# Reshaping a nanobody against a Novosphingobium PilZ domain-containing protein

Target sequence: MLVKRAAGHEGNSWGAAPRGPVITATYRRGVLRAKVSVSELTCRSARIDSMDAVKPGMLVWITLPGLEARPATVDWTSGFTAGLSFEAPLHPAILDAILDGRIGSVH

Starting nanobody (VHH): DVQLVESGGGLVQAGGSLGLSCAASGTIFRINVMGWYRQAPGKQREMVATSTSRGVTNYADSAKGRFTISRDNAKNTVYLQMNSLKPEDTAVYYCNYQAPLEGGDVADYWGQGTQVTVSS

The predicted pose of the binder on its target:
Amino acid sequence: MLVKRAAGHEGNSWGAAPRGPVITATYRRGVLRAKVSVSELTCRSARIDSMDAVKPGMLVWITLPGLEARPATVDWTSGFTAGLSFEAPLHPAILDAILDGRIGSVH
Amino acid sequence: DVQLVESGGGLVQAGGSLGLSCAASGTIFRINVMGWYRQAPGKQREMVATSTSRGVTNYADSAKGRFTISRDNAKNTVYLQMNSLKPEDTAVYYCNYQAPLEGGDVADYWGQGTQVTVSS
Repeated sequence: MLVKRAAGHEGNSWGAAPRGPVITATYRRGVLRAKVSVSELTCRSARIDSMDAVKPGMLVWITLPGLEARPATVDWTSGFTAGLSFEAPLHPAILDAILDGRIGSVH
Repeated sequence: DVQLVESGGGLVQAGGSLGLSCAASGTIFRINVMGWYRQAPGKQREMVATSTSRGVTNYADSAKGRFTISRDNAKNTVYLQMNSLKPEDTAVYYCNYQAPLEGGDVADYWGQGTQVTVSS
């Protein structure tokens, strides 16, 4: 059972903090490799927070838990936060497994 | 493995144009990113332009408006049209091929490089 974060729910405003689960992913741009926080993950898009300064239009690779690396394009930026569009969408069942923490489970 | 063969480099006057090409052979990945990087003497290798297998392109600020990347997926070949060349574009230009590996890493394959020299 996911513990309800009353302070997080009450303290969240539109656009201020990421909503929903936060996932650690492997990130690559050119020769730079890093771990990033992924949030607001959909079949076609994600929000990332990283120390890498990117611009709209840049290509990155993102490796979500249990998946191969996939290319994505930076759609927008705000400071060290960026929105990505995936070149190829995630299957809905895979998205659900990631968000539920089931990727890498033996069951 | 992927093998890359570049061609099209050479000497050109400032303001001139060159076209580069790079053909990939060997193990070809459906999902890949091909592109061009360059390295001038004493400098780090830097991205110039990339194109995904679906045709999404990305350019360095120094290349925007002057260089155009395109690709022919049937030939596994990427092209770089370079216009309005400047002496600061002088460098060895390397073709790059990126593809996903098992385990979540990204493989890089590099060509031997082709020299572009822009005289003033």

The site on this PilZ domain-containing protein included strands carrying R28, R33, L59, W61, T63 and P71, and loops carrying K55, E68 and E87. All structures and binding effects described here were computed, and none was measured in a laboratory. Numbering is sequential along each chain, rather than following an antibody scheme.

In the starting model, the binder's I31 and V33 in CDR1, with Q98, P100 and V106 in CDR3, gathered around target W61. Binder T52 and R54 in CDR2 engaged target E87, while binder D61, D105 and D108 formed salt bridges with target K55, R33 and R28, respectively.

## V33I and T52S

With V33I and T52S together, the modelled interface improved. Binder I33 still rested on target L59 and W61, now with an extra carbon to offer that hydrophobic patch. The smaller S52 kept the hydrogen bond to target E87 but leaned on L59 instead. Binder R54, V56 and Q98 also gained contacts with target A88, L59 and the G30 backbone, respectively. Both substitutions were carried forward, their separate contributions unknown.

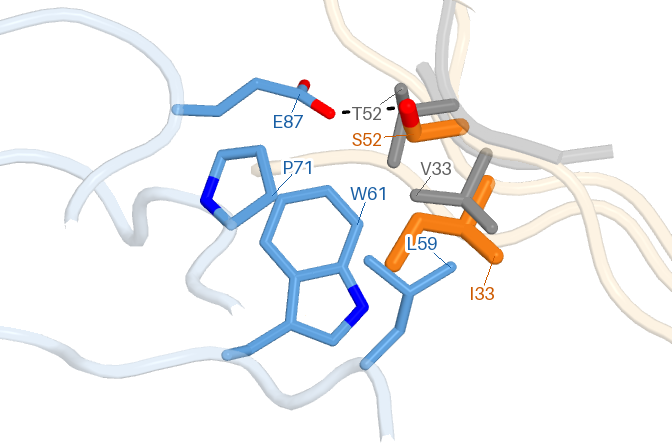
V33I and T52S near target L59, W61, P71 and E87, with old side chains gray, new ones orange and target residues blue. Dashes in these pictures mark polar contacts in a single prediction; only those that persist from model to model count as bonds in the text.

## T50I

T50I was predicted to diminish binding sharply. Binder T50 in CDR2 had only grazed target L59, and the variant could not be placed reliably. So faint a contact did not explain the loss, and the design was dropped.

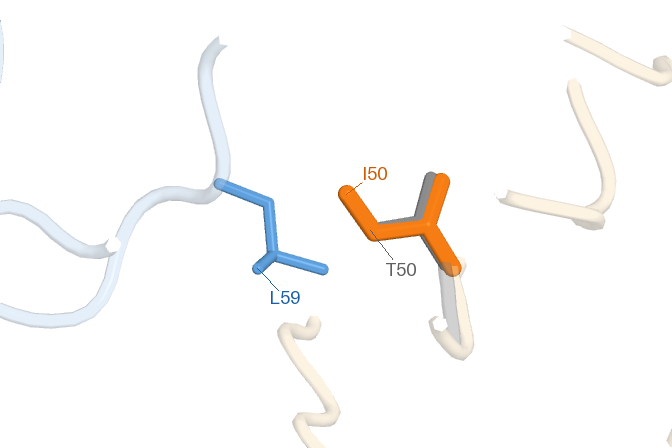
T50I beside target L59, overlaid on the earlier pose.

## I31V, Q98R and L101V

The modelled interface deteriorated badly with I31V, Q98R and L101V, leaving no dependable pose. Binder I31 had lain against target W61 and P71, Q98 had hydrogen-bonded to W61 and the G30 backbone, and L101 had just brushed E68. Arginine near target R28 and R29 may have been unwelcome, but no substitution was isolated, and none was kept.

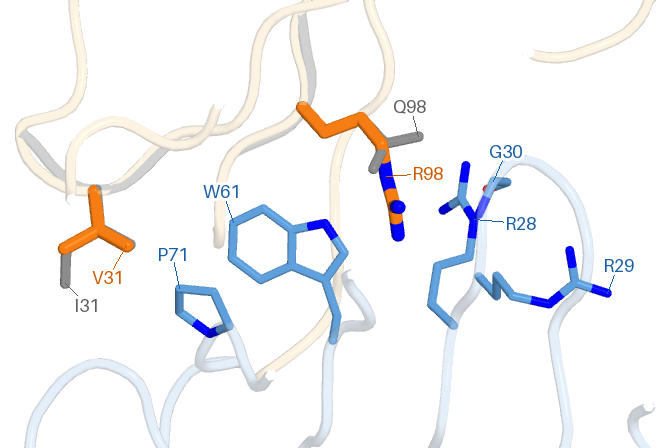
Q98R and I31V overlaid on the earlier pose, with target R28, R29, G30, W61 and P71.

## S52R

S52R left predicted binding about the same. The pose changed, however: where binder S52 had touched target L59 and E87, arginine formed a salt bridge with target D96. This said little about arginine's fit at the original site, and serine stayed.

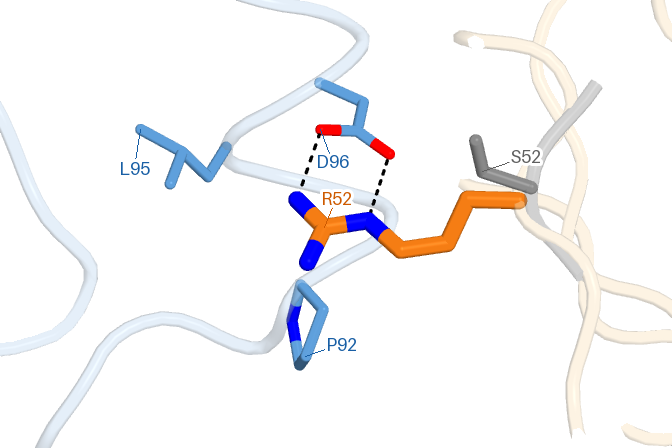
S52R near target P92, L95 and D96, with the old binder overlaid on the new pose.

## S51G and R54F

Combining S51G with R54F was predicted to diminish binding greatly, and no convincing complex emerged. Binder S51 had scarcely reached target L59, but R54 had lain along E87 and A88, hydrogen-bonding to the E87 backbone. Phenylalanine cannot donate a side-chain hydrogen bond, and glycine may have loosened CDR2. Both were discarded.

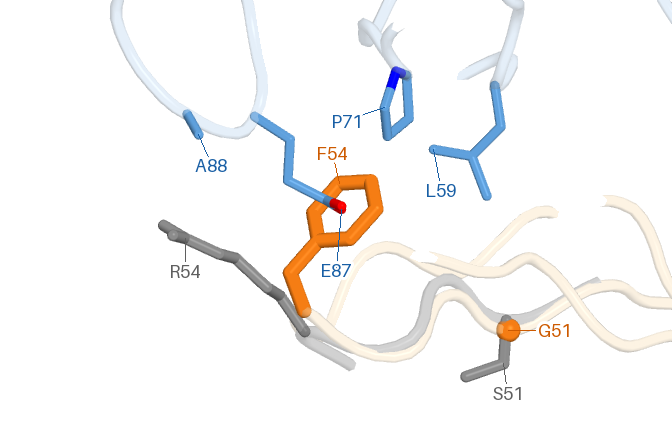
R54F and S51G overlaid on the earlier pose, with target L59, P71, E87 and A88.

## I33T and T50R

I33T with T50R made the modelled interface deteriorate severely, with no trustworthy placement. Threonine introduced a hydroxyl where binder I33 had covered target L59 and W61, and arginine put a charge near L59. Either could have been a poor match for that nonpolar surface, and neither was retained.

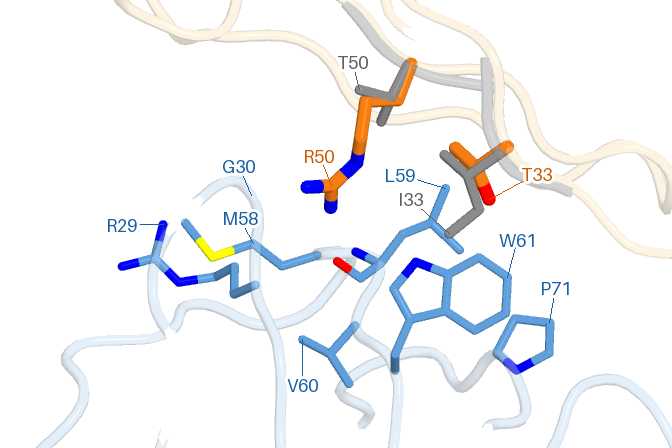
I33T and T50R overlaid on the earlier pose, near target R29, M58, L59 and W61.

## I33T and R54K

Predicted binding also fell steeply with I33T and R54K. The pose was uncertain, and the design was set aside. Lysine preserved the binder's charge near target E87 but lacked arginine's flat guanidinium group. The recurrence of I33T cast suspicion on a polar residue against target L59 and W61, without proving it responsible.

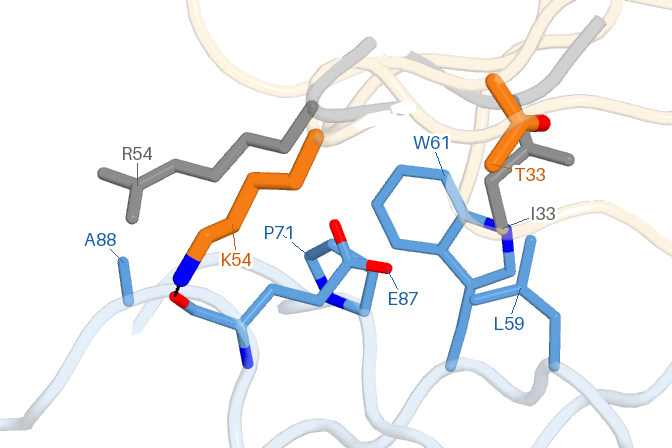
I33T and R54K with target L59, W61, P71, E87 and A88.

## I33V and D108E

The pairing of I33V and D108E was predicted to diminish binding heavily and gave no reliable pose. Valine trimmed the binder side chain facing target L59 and W61, while glutamate lengthened the one paired with target R28. Both were chemically conservative, yet the pair was dropped.

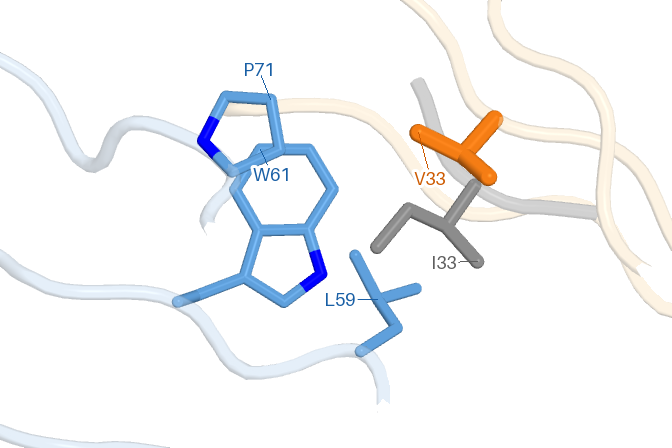
I33V beside target L59, W61 and P71.

## N32G, S51T and G104L

Under N32G, S51T and G104L, the modelled interface deteriorated drastically and the binder's position became uncertain. Binder N32 and S51 had been marginal to the interface, whereas the G104 backbone had hydrogen-bonded to target T63. Leucine might have crowded that close approach, though the other substitutions could also have altered the loops. None went forward.

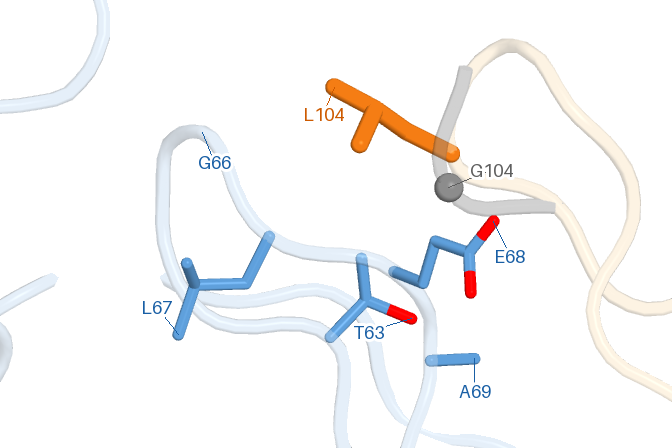
G104L near target T63, G66, L67, E68 and A69.

## D108E

On its own, D108E was predicted to diminish binding sharply, again without a credible pose. The charge was unchanged, so the salt bridge to target R28, or the shape of CDR3, probably depended on aspartate's shorter reach. D108 stayed, and the earlier loss with I33V and D108E could no longer be pinned on valine.

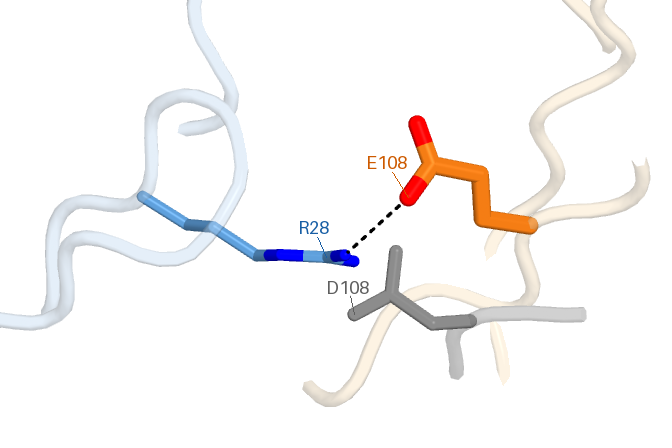
D108E beside target R28.

## S52Q, R54N and V106T

A large deterioration of the modelled interface followed S52Q, R54N and V106T. Binder S52 and R54 had both engaged target E87, and V106 had nestled against R28 and W61. Threonine kept valine's shape but made it more polar. With no firm pose to inspect, the cause remained open, and all were rejected.

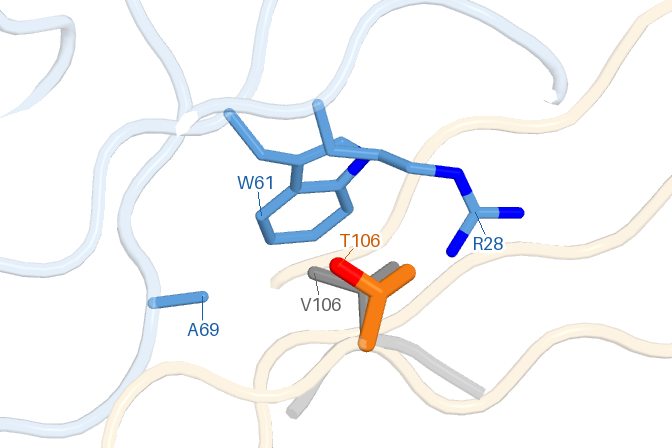
V106T overlaid on the earlier pose, with target R28, W61 and A69.

## I31W

I31W was predicted to boost binding. Binder I31 had touched target W61 and P71, whereas tryptophan spanned P71 and A88, plausibly suiting their nonpolar surfaces. Binder N58 gained a hydrogen bond to the target G57 backbone, and P100 reached E68. Although the binder's R54, D61 and Q98 lost their contacts with target A88, K55 and G30, respectively, this became the best design so far.

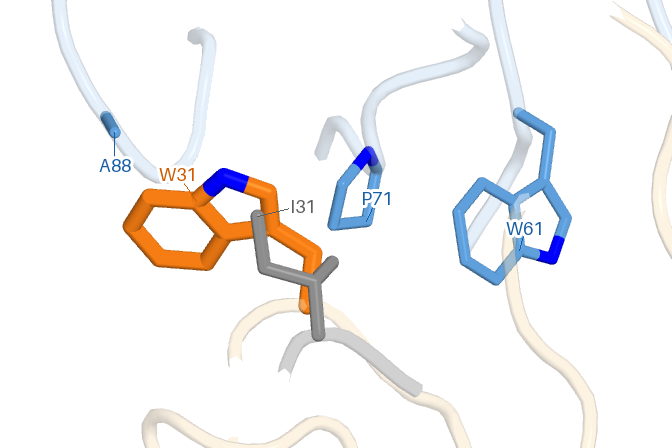
I31W with target W61, P71 and A88.

## P100D

The modelled interface deteriorated greatly with P100D. Binder P100 had rested against target W61, E68 and A69. Aspartate gained a hydrogen bond to the A69 backbone but gave up W61 and brought its negative charge close to E68, while binder N58 lost its bond to G57. Repulsion and lost ring contact were the likely costs, and proline was kept.

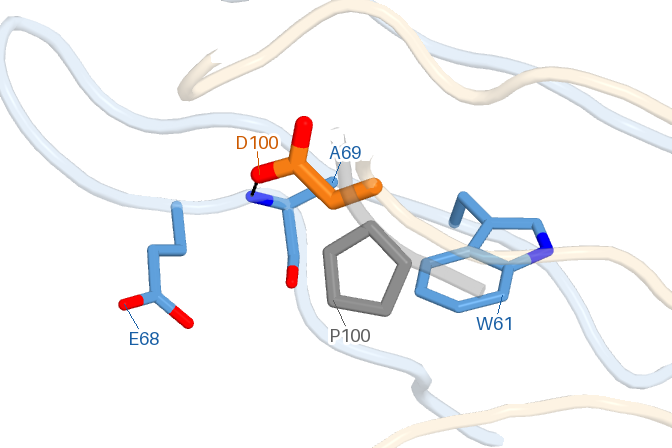
P100D near target W61, E68 and A69.

## W31I, R54S and N58D

Together, W31I, R54S and N58D were predicted to boost binding. Binder I31 returned to target W61 and P71, and S54 hydrogen-bonded to E87. Where N58 had bonded to the target G57 backbone, D58 lay against M58 and L59, hydrogen-bonded to the L59 backbone and formed a salt bridge with R29. The binder's D61 and Q98 recovered their links to K55 and G30, while P100 left E68.

All were carried forward. Since W31I undid an earlier gain, the CDR2 pair probably supplied the advantage.

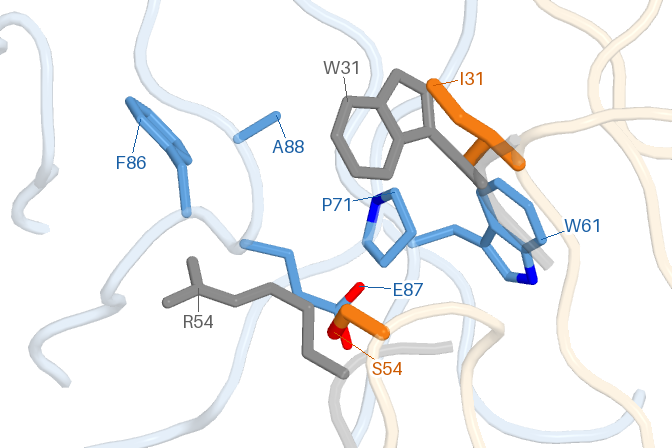
W31I and R54S with target W61, P71, F86, E87 and A88.

## T50I and L101A

With T50I and L101A, the modelled interface improved, giving a new best design so far. Binder I50 made a nonpolar contact with target L59, which threonine had only skimmed. L101 had been at the fringe of target E68, and alanine made no lasting contact. Binder P100 regained E68, and D108 added a salt bridge to target R33.

T50I alone had fared very poorly earlier. Its effect evidently depended on context, whether L101A, the intervening R54S and N58D, or a combination.

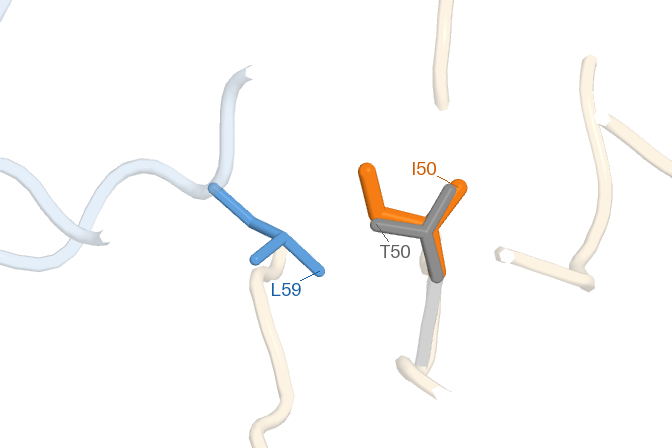
T50I beside target L59.

## I33V and S52T

Restoring the starting residues through I33V and S52T was predicted to diminish binding. Binder V33 kept target W61 but no longer reached L59. T52 still touched L59 and hydrogen-bonded to E87, while binder Q98 lost its bond to the G30 backbone. The result agreed with the first design, and I33 and S52 stayed.

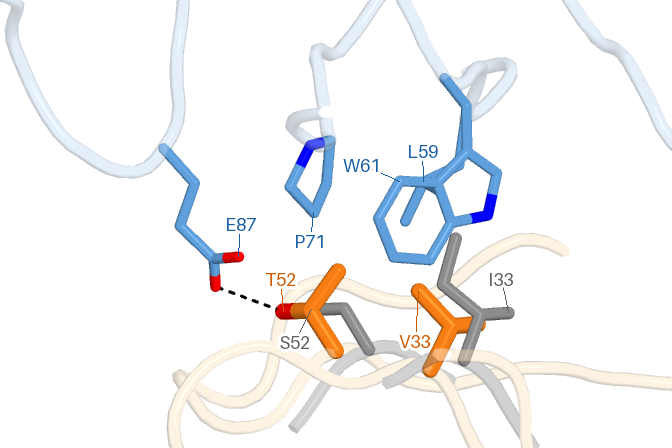
S52T and I33V with target L59, W61, P71 and E87.

## N32G and D58A

N32G with D58A caused a severe deterioration of the modelled interface. Binder position 32 remained barely in reach of target W61. A58, however, lost aspartate's contacts with target M58 and L59, including the hydrogen bond, and merely brushed G57. Binder Q98 also let go of G30, and new contacts from S54 and V56 did not compensate. Losing D58 was the more visible cause, though glycine may have disturbed CDR1, and both were discarded.

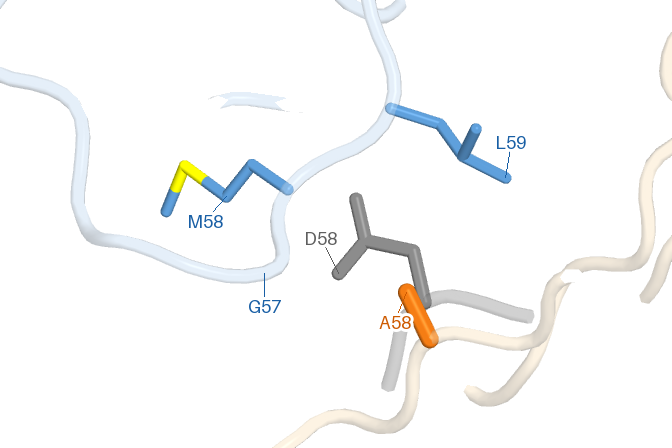
D58A near target G57, M58 and L59.

## The resulting design

The best design overall came from the T50I and L101A step and carried V33I, T50I, T52S, R54S, N58D and L101A relative to the start. Its predicted binding was far better than the starting nanobody's, with a confidently modelled interface.

Final sequence: DVQLVESGGGLVQAGGSLGLSCAASGTIFRINIMGWYRQAPGKQREMVAISSSSGVTDYADSAKGRFTISRDNAKNTVYLQMNSLKPEDTAVYYCNYQAPAEGGDVADYWGQGTQVTVSS

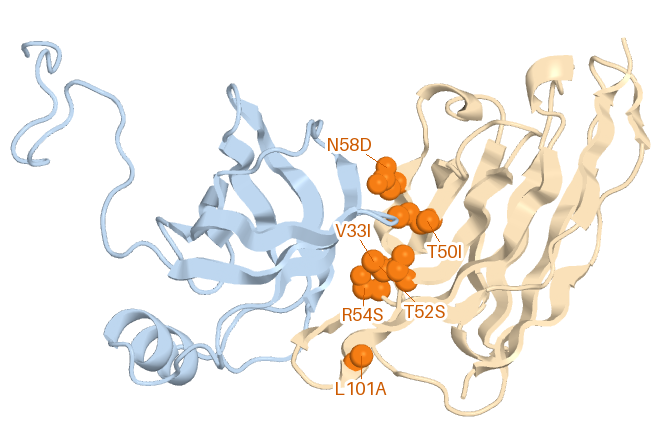
The final complex, with the target pale blue, the binder pale orange and side chains differing from the start as orange spheres.

## What the predictions favored

The predictions favored nonpolar cover over target L59, W61 and P71, supplied by binder I31, I33, P100 and V106, and by I50 in the right context. Tryptophan also suited position 31. Around this patch, they favored small hydroxyl side chains at binder 52 and 54 for target E87, and aspartate at 58 for the L59 backbone. Binder Q98 and G104 held hydrogen bonds to target W61 and T63, while D61, D105 and D108 matched target K55, R33 and R28.

The clearest things to avoid were a negative charge at binder 100, beside target E68, and the longer glutamate at 108. Threonine at 33, alanine at 58 and bulk at 104 were also suspect, though each was seen only alongside other substitutions.